Scientist: What surface does this nanobody cover on its target, a DNA-directed DNA polymerase from Chromatiaceae?

The target sequence: MNNDVLLEARRRWTIHNLPFGALRDHYAQLLPRASRDYRDTDYLALDFETTGLYPVKDQILSFGWVPIDGNRIRLAGAQHRLVRIDQAISADSAVIHQITDDQTATGEPLKDVLSDCLRALGGRVLVAHHARIERGFLGAACRQVFGQEPLLRVIDTQALARRSLERRQQAYRAEDVRLHALAAHYNLPQMAAHNALSDALNTAQVFLAQSAYLDTGKPLLLRDLLT

The starting nanobody: QVQLVESGGGLVQAGGSLRLSCAASQFTFKIFDMGWYRQAPGKQRELVAAIANDGDTIYGDSVKGRFTISRGNAKNTVYLQMNSLSVEDTAVYYCARSIIFYDNPDFWGGLIYWGQGTQVTVSS

Co-folded model of the target and the binder:
């Protein structure tokens, strides 16, 4: 929902009915207007490790997030959080067997991690690579824990990459717009480990490179980046 | 291939000045923090100065007040102005690309890209 008037109307209606807690606090933080300069806007790059691709039946195994203040990554706020798996809600025992010992011993309750993520997301635009996945899982988790979806503005770095290639009339394959391929294209650093935090960091860097490329001296507004 | 090409090194008398340049290419320069490190014979490589993508700077204690780091985003170049040089400043100076000079560099240290270095020699 990219219309400022409709977004504010939904925020005011929904917050009235929310109990005190992290989701209500999230709704209380105003999202940036679509007319804001991208350099004056704050973002949160977010990635999940999940048991699969379907938010209703699959579970979040970990969160990775990285704050971006204007055009600067804030690694002090970067988090990698493991989620404790409840065997009663597990969808696949083979997946649980492969990861259960570590998740059982060290994972946090979903409500605690989700609450911290919503606080980190307050007043920020969500940035994700193939954001349908992150939006879907975040929405499902918030419905499960709080009974309501979060209010989001979203930038999808995969969608930005596709738009750029299509504007140049350049043929491309799906693999050309994967996160790893974009990071290589921009000669961005790569971490040795591939986890939700390293992918969130790569997403943040890809977003900054994409926005820097688009920043040609004319104002680049948040509406030009929203998905 | 990321490229960092240092220049401006050489021999200089104590008390003199020298300006190092680092030309960067093959990446989006303006989103990265940049820095200068140095390594004297028999010593560990140490931070001399760093400049964030937003222009904030930090300096090593031994060079504060004498050295100035700056960047030209239009020219993809980072500079180190070195004044009041002494023999203890003799070292190989390395340009570096990083995303982090202020936050936990040990955790993110594998993300630094190094130039080949330029020799600075200060004679008494």
């Amino acid at each position: 929902m990219n219309n400022d008037v409709l977004l504010e109307a939904r925020r005011r209606w929904t917050i009235h009915n929310l109990p005190f807690g992290a989701l209500r606090d999230h709704y209380a933080q105003l999202l940036p207007r679509a007319s804001r300069d991208y350099r004056d806007t704050d973002y949160l790059a977010l990635d999940f490790e999940t048991t699969g691709l379907y938010p209703v039946k699959d579970q979040i195994l970990s969160f990775g997030w990285v704050p971006i203040d204007g055009n600067r990554i804030r690694l002090a706020g970067a988090q990698h959080r493991l989620v404790r798996i409840d065997q009663a809600i597990s969808a696949d025992s083979a997946v649980i067997h492969q990861i259960t010992d570590d998740q059982t011993a060290t994972g946090e309750p979903l409500k605690d991690v989700l609450s911290d993520c919503l606080r980190a997301l307050g007043g920020r635009v969500l940035v994700a690579h193939h954001a349908r996945i992150e939006r879907g899982f975040l929405g499902a988790a918030c419905r499960q824990v709080f009974g309501q979806e979060p209010l989001l503005r979203v930038i999808d770095t995969q969608a930005l990459a596709r738009r750029s290639l299509e504007r140049r009339q350049q043929a491309y394959r799906a693999e050309d717009v994967r996160l790893h391929a974009l990071a290589a294209h921009y000669n961005l650093p790569q971490m040795a480990a591939h986890n939700a935090l390293s992918d969130a960091l790569n997403t943040a860097q890809v977003f900054l490179a994409q926005s820097a490329y688009l920043d040609t001296g004319k104002p680049l507004l948040l509406r030009d980046l929203l998905t | 291939q990321v490229q960092l090409v240092e220049s401006g090194g050489g021999l200089v008398q104590a008390g003199g000045s020298l300006r190092l340049s680092c030309a960067a290419s093959q990446f989006t320069f303006k989103i990265f923090d940049m820095g200068w490190y140095r390594q004297a014979p028999g010593k560990q490589r140490e931070l001399v100065a760093a400049i964030a993508n937003d222009g904030d700077t930090i300096y090593g204690d031994s060079v504060k007040g004498r050295f100035t780091i700056s960047r030209g985003n239009a020219k993809n170049t980072v500079y180190l102005q070195m004044n009041s040089l002494s023999v203890e400043d003799t070292a190989v100076y390395y340009c570096a690309r990083s995303i982090i000079f202020y936050d936990n560099p040990d955790f993110w240290g594998g993300l630094i890209y190094w130039g080949q270095g330029t020799q600075v020699t200060v004679s008494s």

Colleague: It covers a patch of helices and loops, where leucines, alanines and a proline lie beside polar and charged residues. Both the structures and the binding outcomes are computed, not measured. Numbering runs sequentially along each chain, without an antibody scheme.

Scientist: What does F32H do in the binder's CDR1?

Colleague: Predicted binding is reduced. Phe32 rests against the target's Leu188 and Pro189, and the more polar histidine probably suits that greasy spot less well. The mutant cannot be placed reliably, so the start remains the running best.

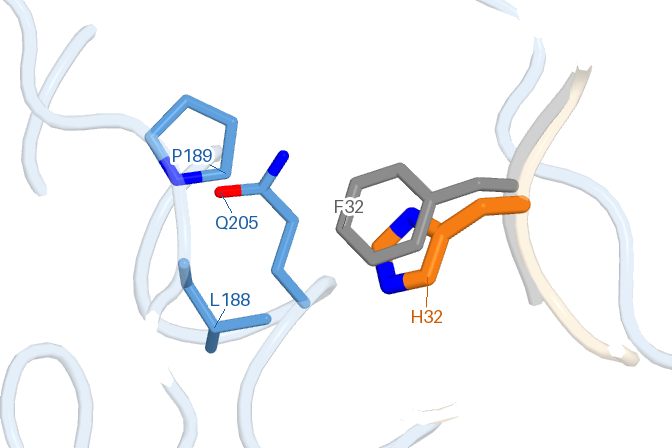
F32H is laid onto the earlier pose beside target Leu188, Pro189 and Gln205, with the old side chain gray, the new one orange and target residues blue. These views use one predicted model apiece and draw its polar contacts as dashes; the discussion ignores those that don't recur across predictions.

Scientist: And D33V, next door?

Colleague: Predicted affinity decreases sharply. Asp33 forms a salt bridge with the target's Arg72, which valine cannot make. That is the likely cost, though the mutant's pose is uncertain.

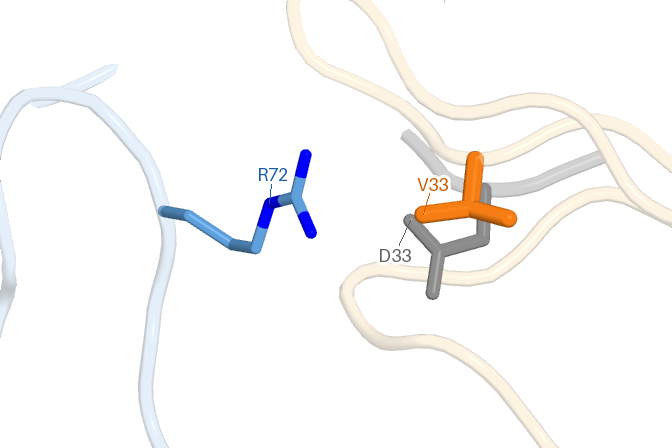
D33V is shown with target Arg72.

Scientist: How about F27T in CDR1 with I99T in CDR3?

Colleague: The pair gives a large predicted loss. Phe27 only grazes target Tyr186 and Asn187, while Ile99 nestles against target Leu75 and Leu201. Threonine offers less hydrophobic surface at both sites, but no dependable pose emerges, and neither mutation can be blamed alone.

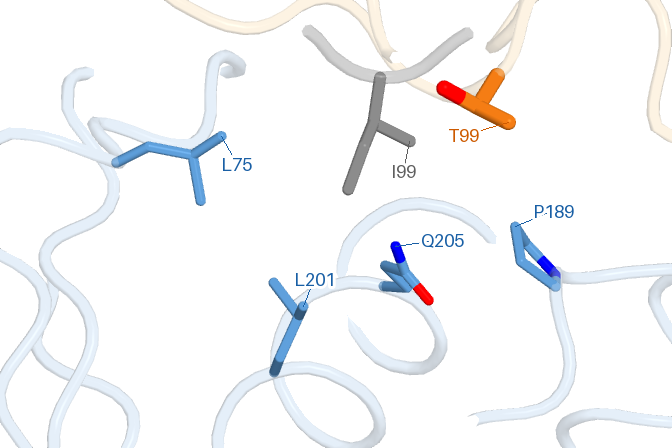
I99T is shown among target Leu75, Pro189, Leu201 and Gln205.

Scientist: What happens with I100Q in CDR3?

Colleague: Predicted binding is much stronger, and this mutant becomes the running best. Ile100 lies against target Leu75, whereas Gln100 just brushes target Arg72 and Ile73. Elsewhere, binder Ile99 gains contact with target Pro189, and binder Phe107 with Leu75. Glutamine's own contacts hardly explain the gain; perhaps it lets the loop settle better.

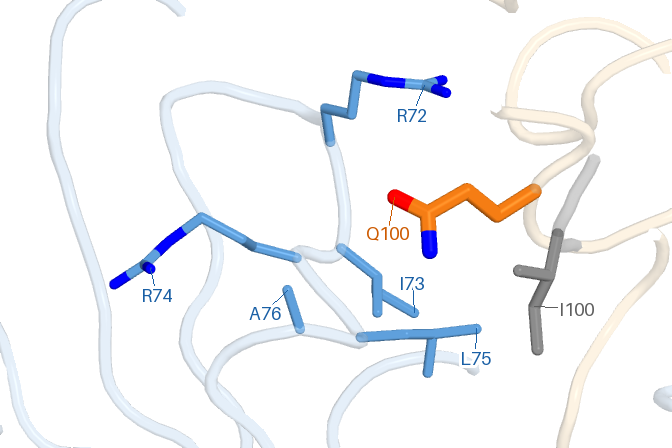
I100Q is shown along the target stretch from Arg72 to Ala76.

Scientist: What about T28E and F32P, both in CDR1?

Colleague: The predicted effect is strongly negative. Thr28 lightly touches target Tyr186, Ala209 and Ala212, and Phe32 covers target Leu188 and Pro189. Neither replacement holds a contact, and the binder sits differently. Proline may distort the loop, or glutamate may suit its surroundings poorly.

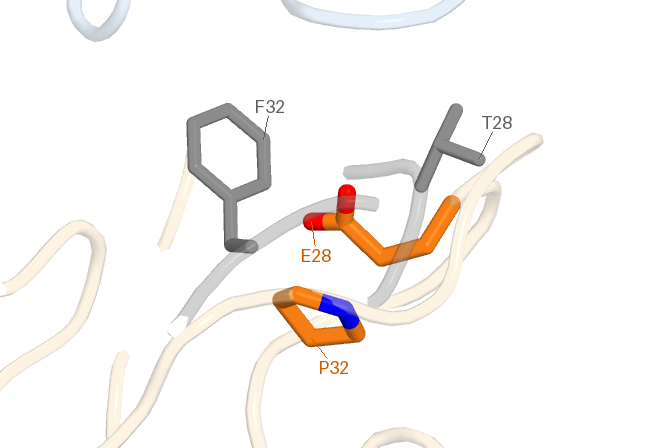
T28E and F32P are shown with the old binder laid onto the new pose.

Scientist: And Y102D in CDR3?

Colleague: Predicted affinity increases greatly, so Y102D joins I100Q in the running best. Tyr102 leans on target Arg72 and hydrogen-bonds to it, yet Asp102 has no lasting target contact. The benefit may be indirect: binder Gln100 now hydrogen-bonds to the backbone of target Leu75, while binder Trp108 and Leu111 reach target Ala78 and Gln190, respectively. Binder Phe107 lets go of Leu75.

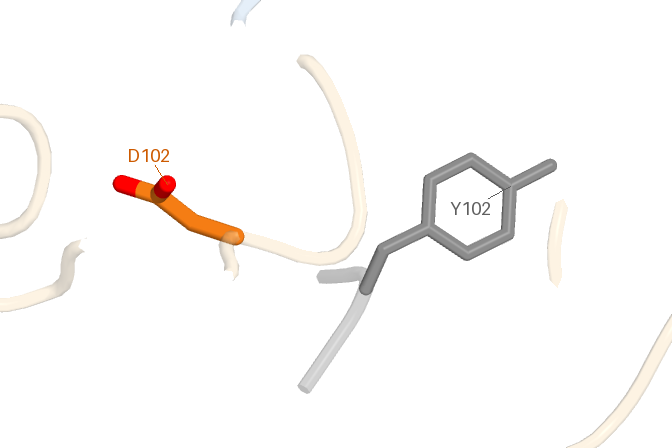
Y102D is shown with the old binder laid onto the new pose.

Scientist: What comes of I31V in CDR1 with Q100Y in CDR3?

Colleague: Predicted binding is far weaker. Ile31 fits against target Leu208 and Ala209, and Gln100 both touches Leu75 and bonds to its backbone. The mutant has no trustworthy pose, and either the shorter valine or the bulkier tyrosine could be responsible.

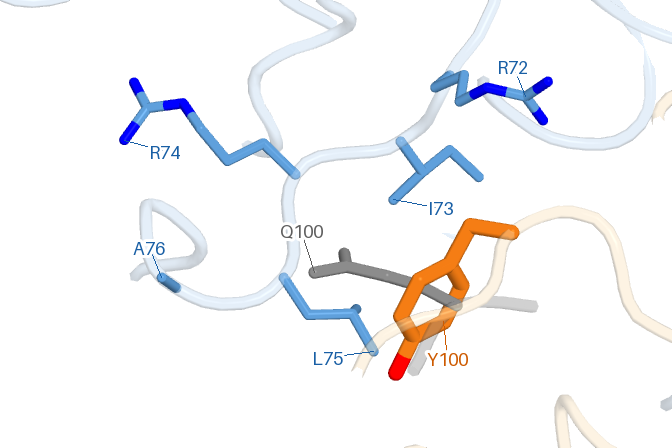
Q100Y is shown beside target Arg72 through Ala76.

Scientist: How does R97L fare, at the start of CDR3?

Colleague: It brings a large predicted loss. Arg97 hydrogen-bonds to the backbone of target Asn187 and lies along target Pro189, while leucine keeps no stable contact. Binder Gln26 also loses its backbone hydrogen bond to Asn187, and packing elsewhere is reshuffled. Arginine's reach and hydrogen-bond donors seem to secure this target loop.

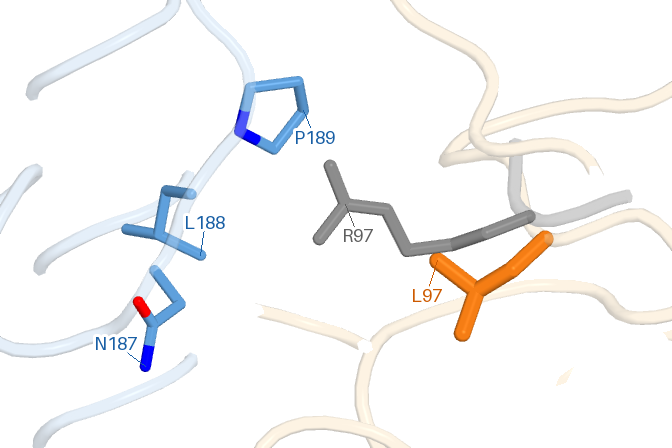
R97L is shown with target Asn187, Leu188 and Pro189.

Scientist: What does Q100F do?

Colleague: Predicted binding is greatly reduced. Phenylalanine still touches target Leu75, but its ring cannot supply glutamine's hydrogen bond. The contacts of binder Trp108 with target Ala78 and binder Leu111 with target Gln190 also disappear. Hydrophobic contact alone appears insufficient here.

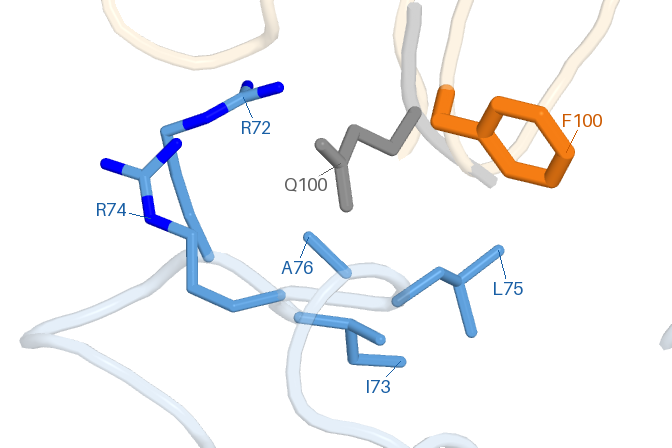
Q100F is shown against the target segment from Arg72 to Ala76.

Scientist: And I31V by itself?

Colleague: Predicted affinity decreases steeply. Ile31 spans target Leu208 and Ala209, whereas valine, one carbon smaller, reaches only Leu208. A new contact between binder Asn104 and target Leu75 does not compensate. This suggests a close fit against the helix, and this mutation could account for much of the loss seen alongside Q100Y.

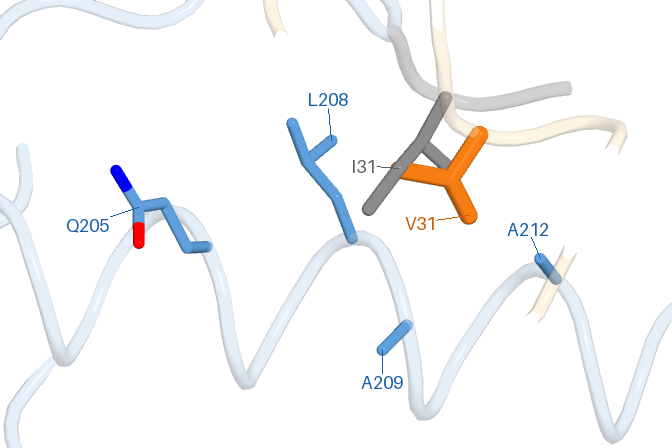
I31V is shown with target Gln205, Leu208, Ala209 and Ala212.

Scientist: What about D33W and R97W together?

Colleague: Their predicted effect is very negative. Trp33 only skims target Arg72, with no salt bridge, and Trp97 keeps contact with target Pro189 but lacks the bond to Asn187. The binder shifts, and its Phe27 and Phe32 gain packing. Aromatic bulk apparently cannot replace the polar links, though each mutation's share is unknown.

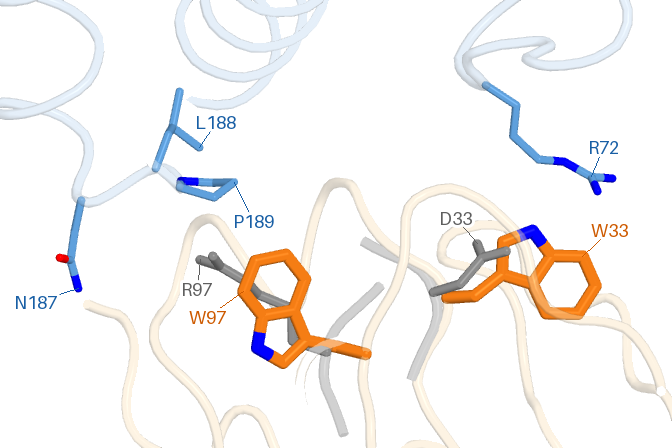
R97W and D33W are shown with target Arg72, Asn187, Leu188 and Pro189.

Scientist: What follows from W108I in CDR3?

Colleague: Predicted binding is much weaker. The broad ring of Trp108 covers target Leu75 and Ala78, while isoleucine scarcely reaches Leu75. The pose moves, and binder Val2, Asn53 and Arg97 each lose a contact. Size probably matters here as well as hydrophobicity.

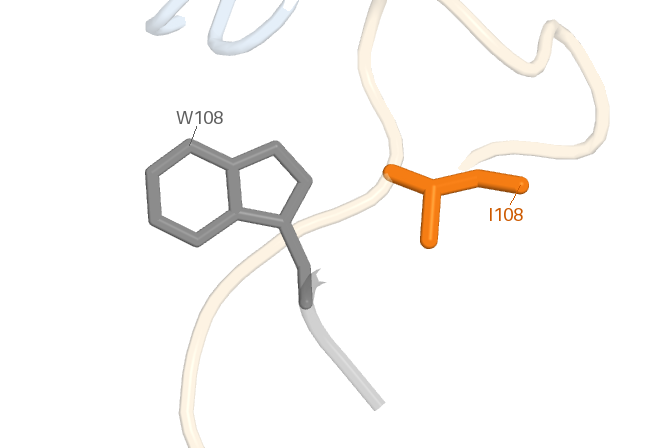
W108I is shown with the old binder laid onto the new pose.

Scientist: And Q100I, which restores the starting residue?

Colleague: The result is a large predicted loss. Isoleucine keeps the contact with target Leu75 but gives up the hydrogen bond to its backbone. Glutamine is thus favored over isoleucine with or without Y102D. Since that bond appears only with Y102D, it is probably just part of the reason.

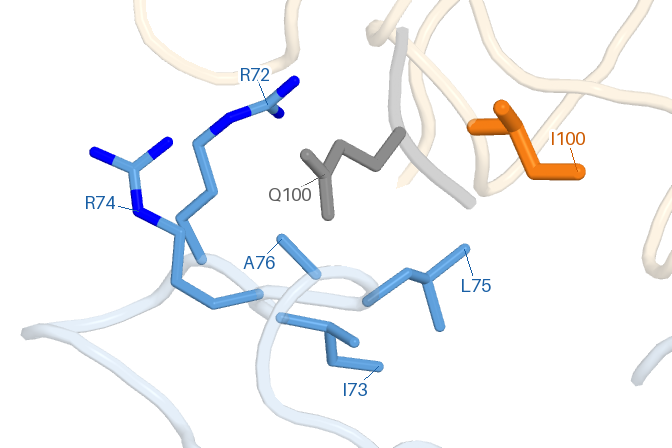
Q100I is shown next to target Arg72 through Ala76.

Scientist: How about T28I in CDR1 with G110K in CDR3?

Colleague: Predicted binding is improved, and both mutations enter the running best. Where Thr28 makes only glancing contact, Ile28 settles against target Tyr186 and Ala209. Neither glycine nor lysine at binder position 110 engages the target consistently. Added hydrophobic packing is a plausible cause, but no mutant separates the two mutations.

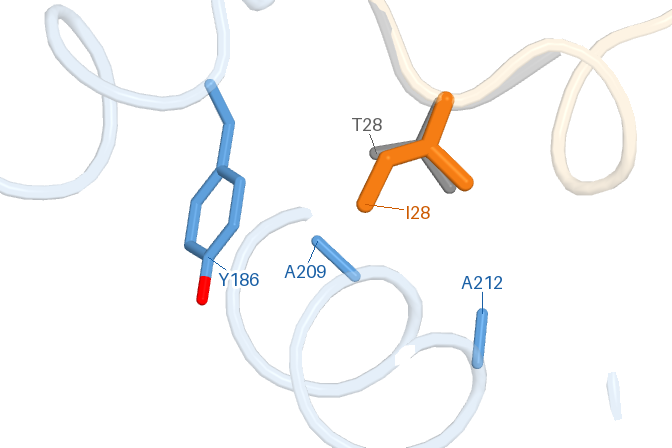
T28I is shown with target Tyr186, Ala209 and Ala212.

Scientist: What does N53S do in CDR2?

Colleague: Predicted binding is essentially unchanged, so the running best keeps Asn53. Asparagine hydrogen-bonds to target Arg72 and the backbone of target Asn71. Serine retains only the Arg72 bond, but binder Asp54 gains a salt bridge to that arginine, which may offset the loss.

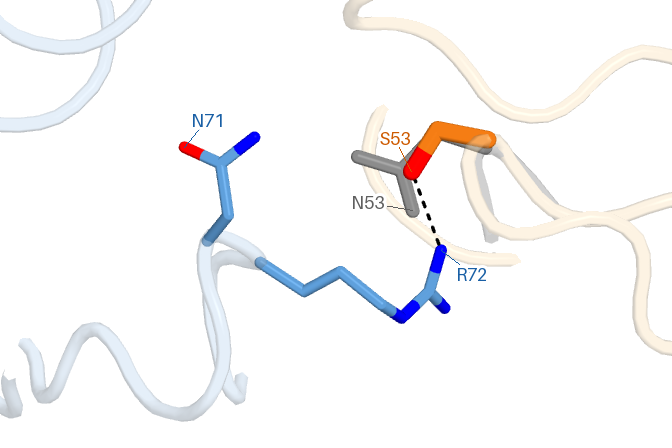
N53S is shown with target Asn71 and Arg72.

Scientist: Which design is best overall?

Colleague: The one carrying T28I, I100Q, Y102D and G110K, whose predicted binding is far stronger than the start's, with a confidently modelled interface.

Its sequence: QVQLVESGGGLVQAGGSLRLSCAASQFIFKIFDMGWYRQAPGKQRELVAAIANDGDTIYGDSVKGRFTISRGNAKNTVYLQMNSLSVEDTAVYYCARSIQFDDNPDFWGKLIYWGQGTQVTVSS

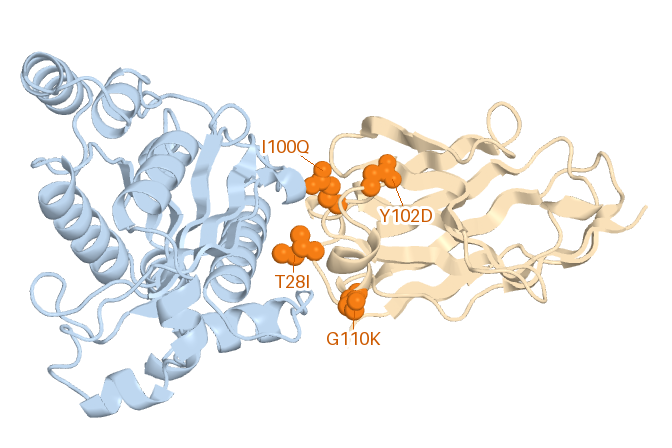
The whole final complex is shown with the target pale blue, the binder pale orange and the side chains that differ from the start as orange spheres.

Scientist: So what does this target want from a binder?

Colleague: The predictions favor close hydrophobic packing held by specific polar links. On the binder, Ile31 and probably Ile28 fit against the helical surface around target Ala209. Binder Phe32, Ile99 and Leu111 surround target Pro189, and a large aromatic at binder position 108 covers target Leu75 and Ala78.

For the polar links, they favor binder Asp33 opposite target Arg72, with binder Arg97 and Gln100 bonding to the target backbone at Asn187 and Leu75, respectively. Binder position 102 does better with aspartate than tyrosine, and position 53 accepts asparagine or serine. They argue against shrinking binder Ile31 or Trp108, putting histidine in place of Phe32, or replacing Asp33, Arg97 or Gln100 with hydrophobic side chains.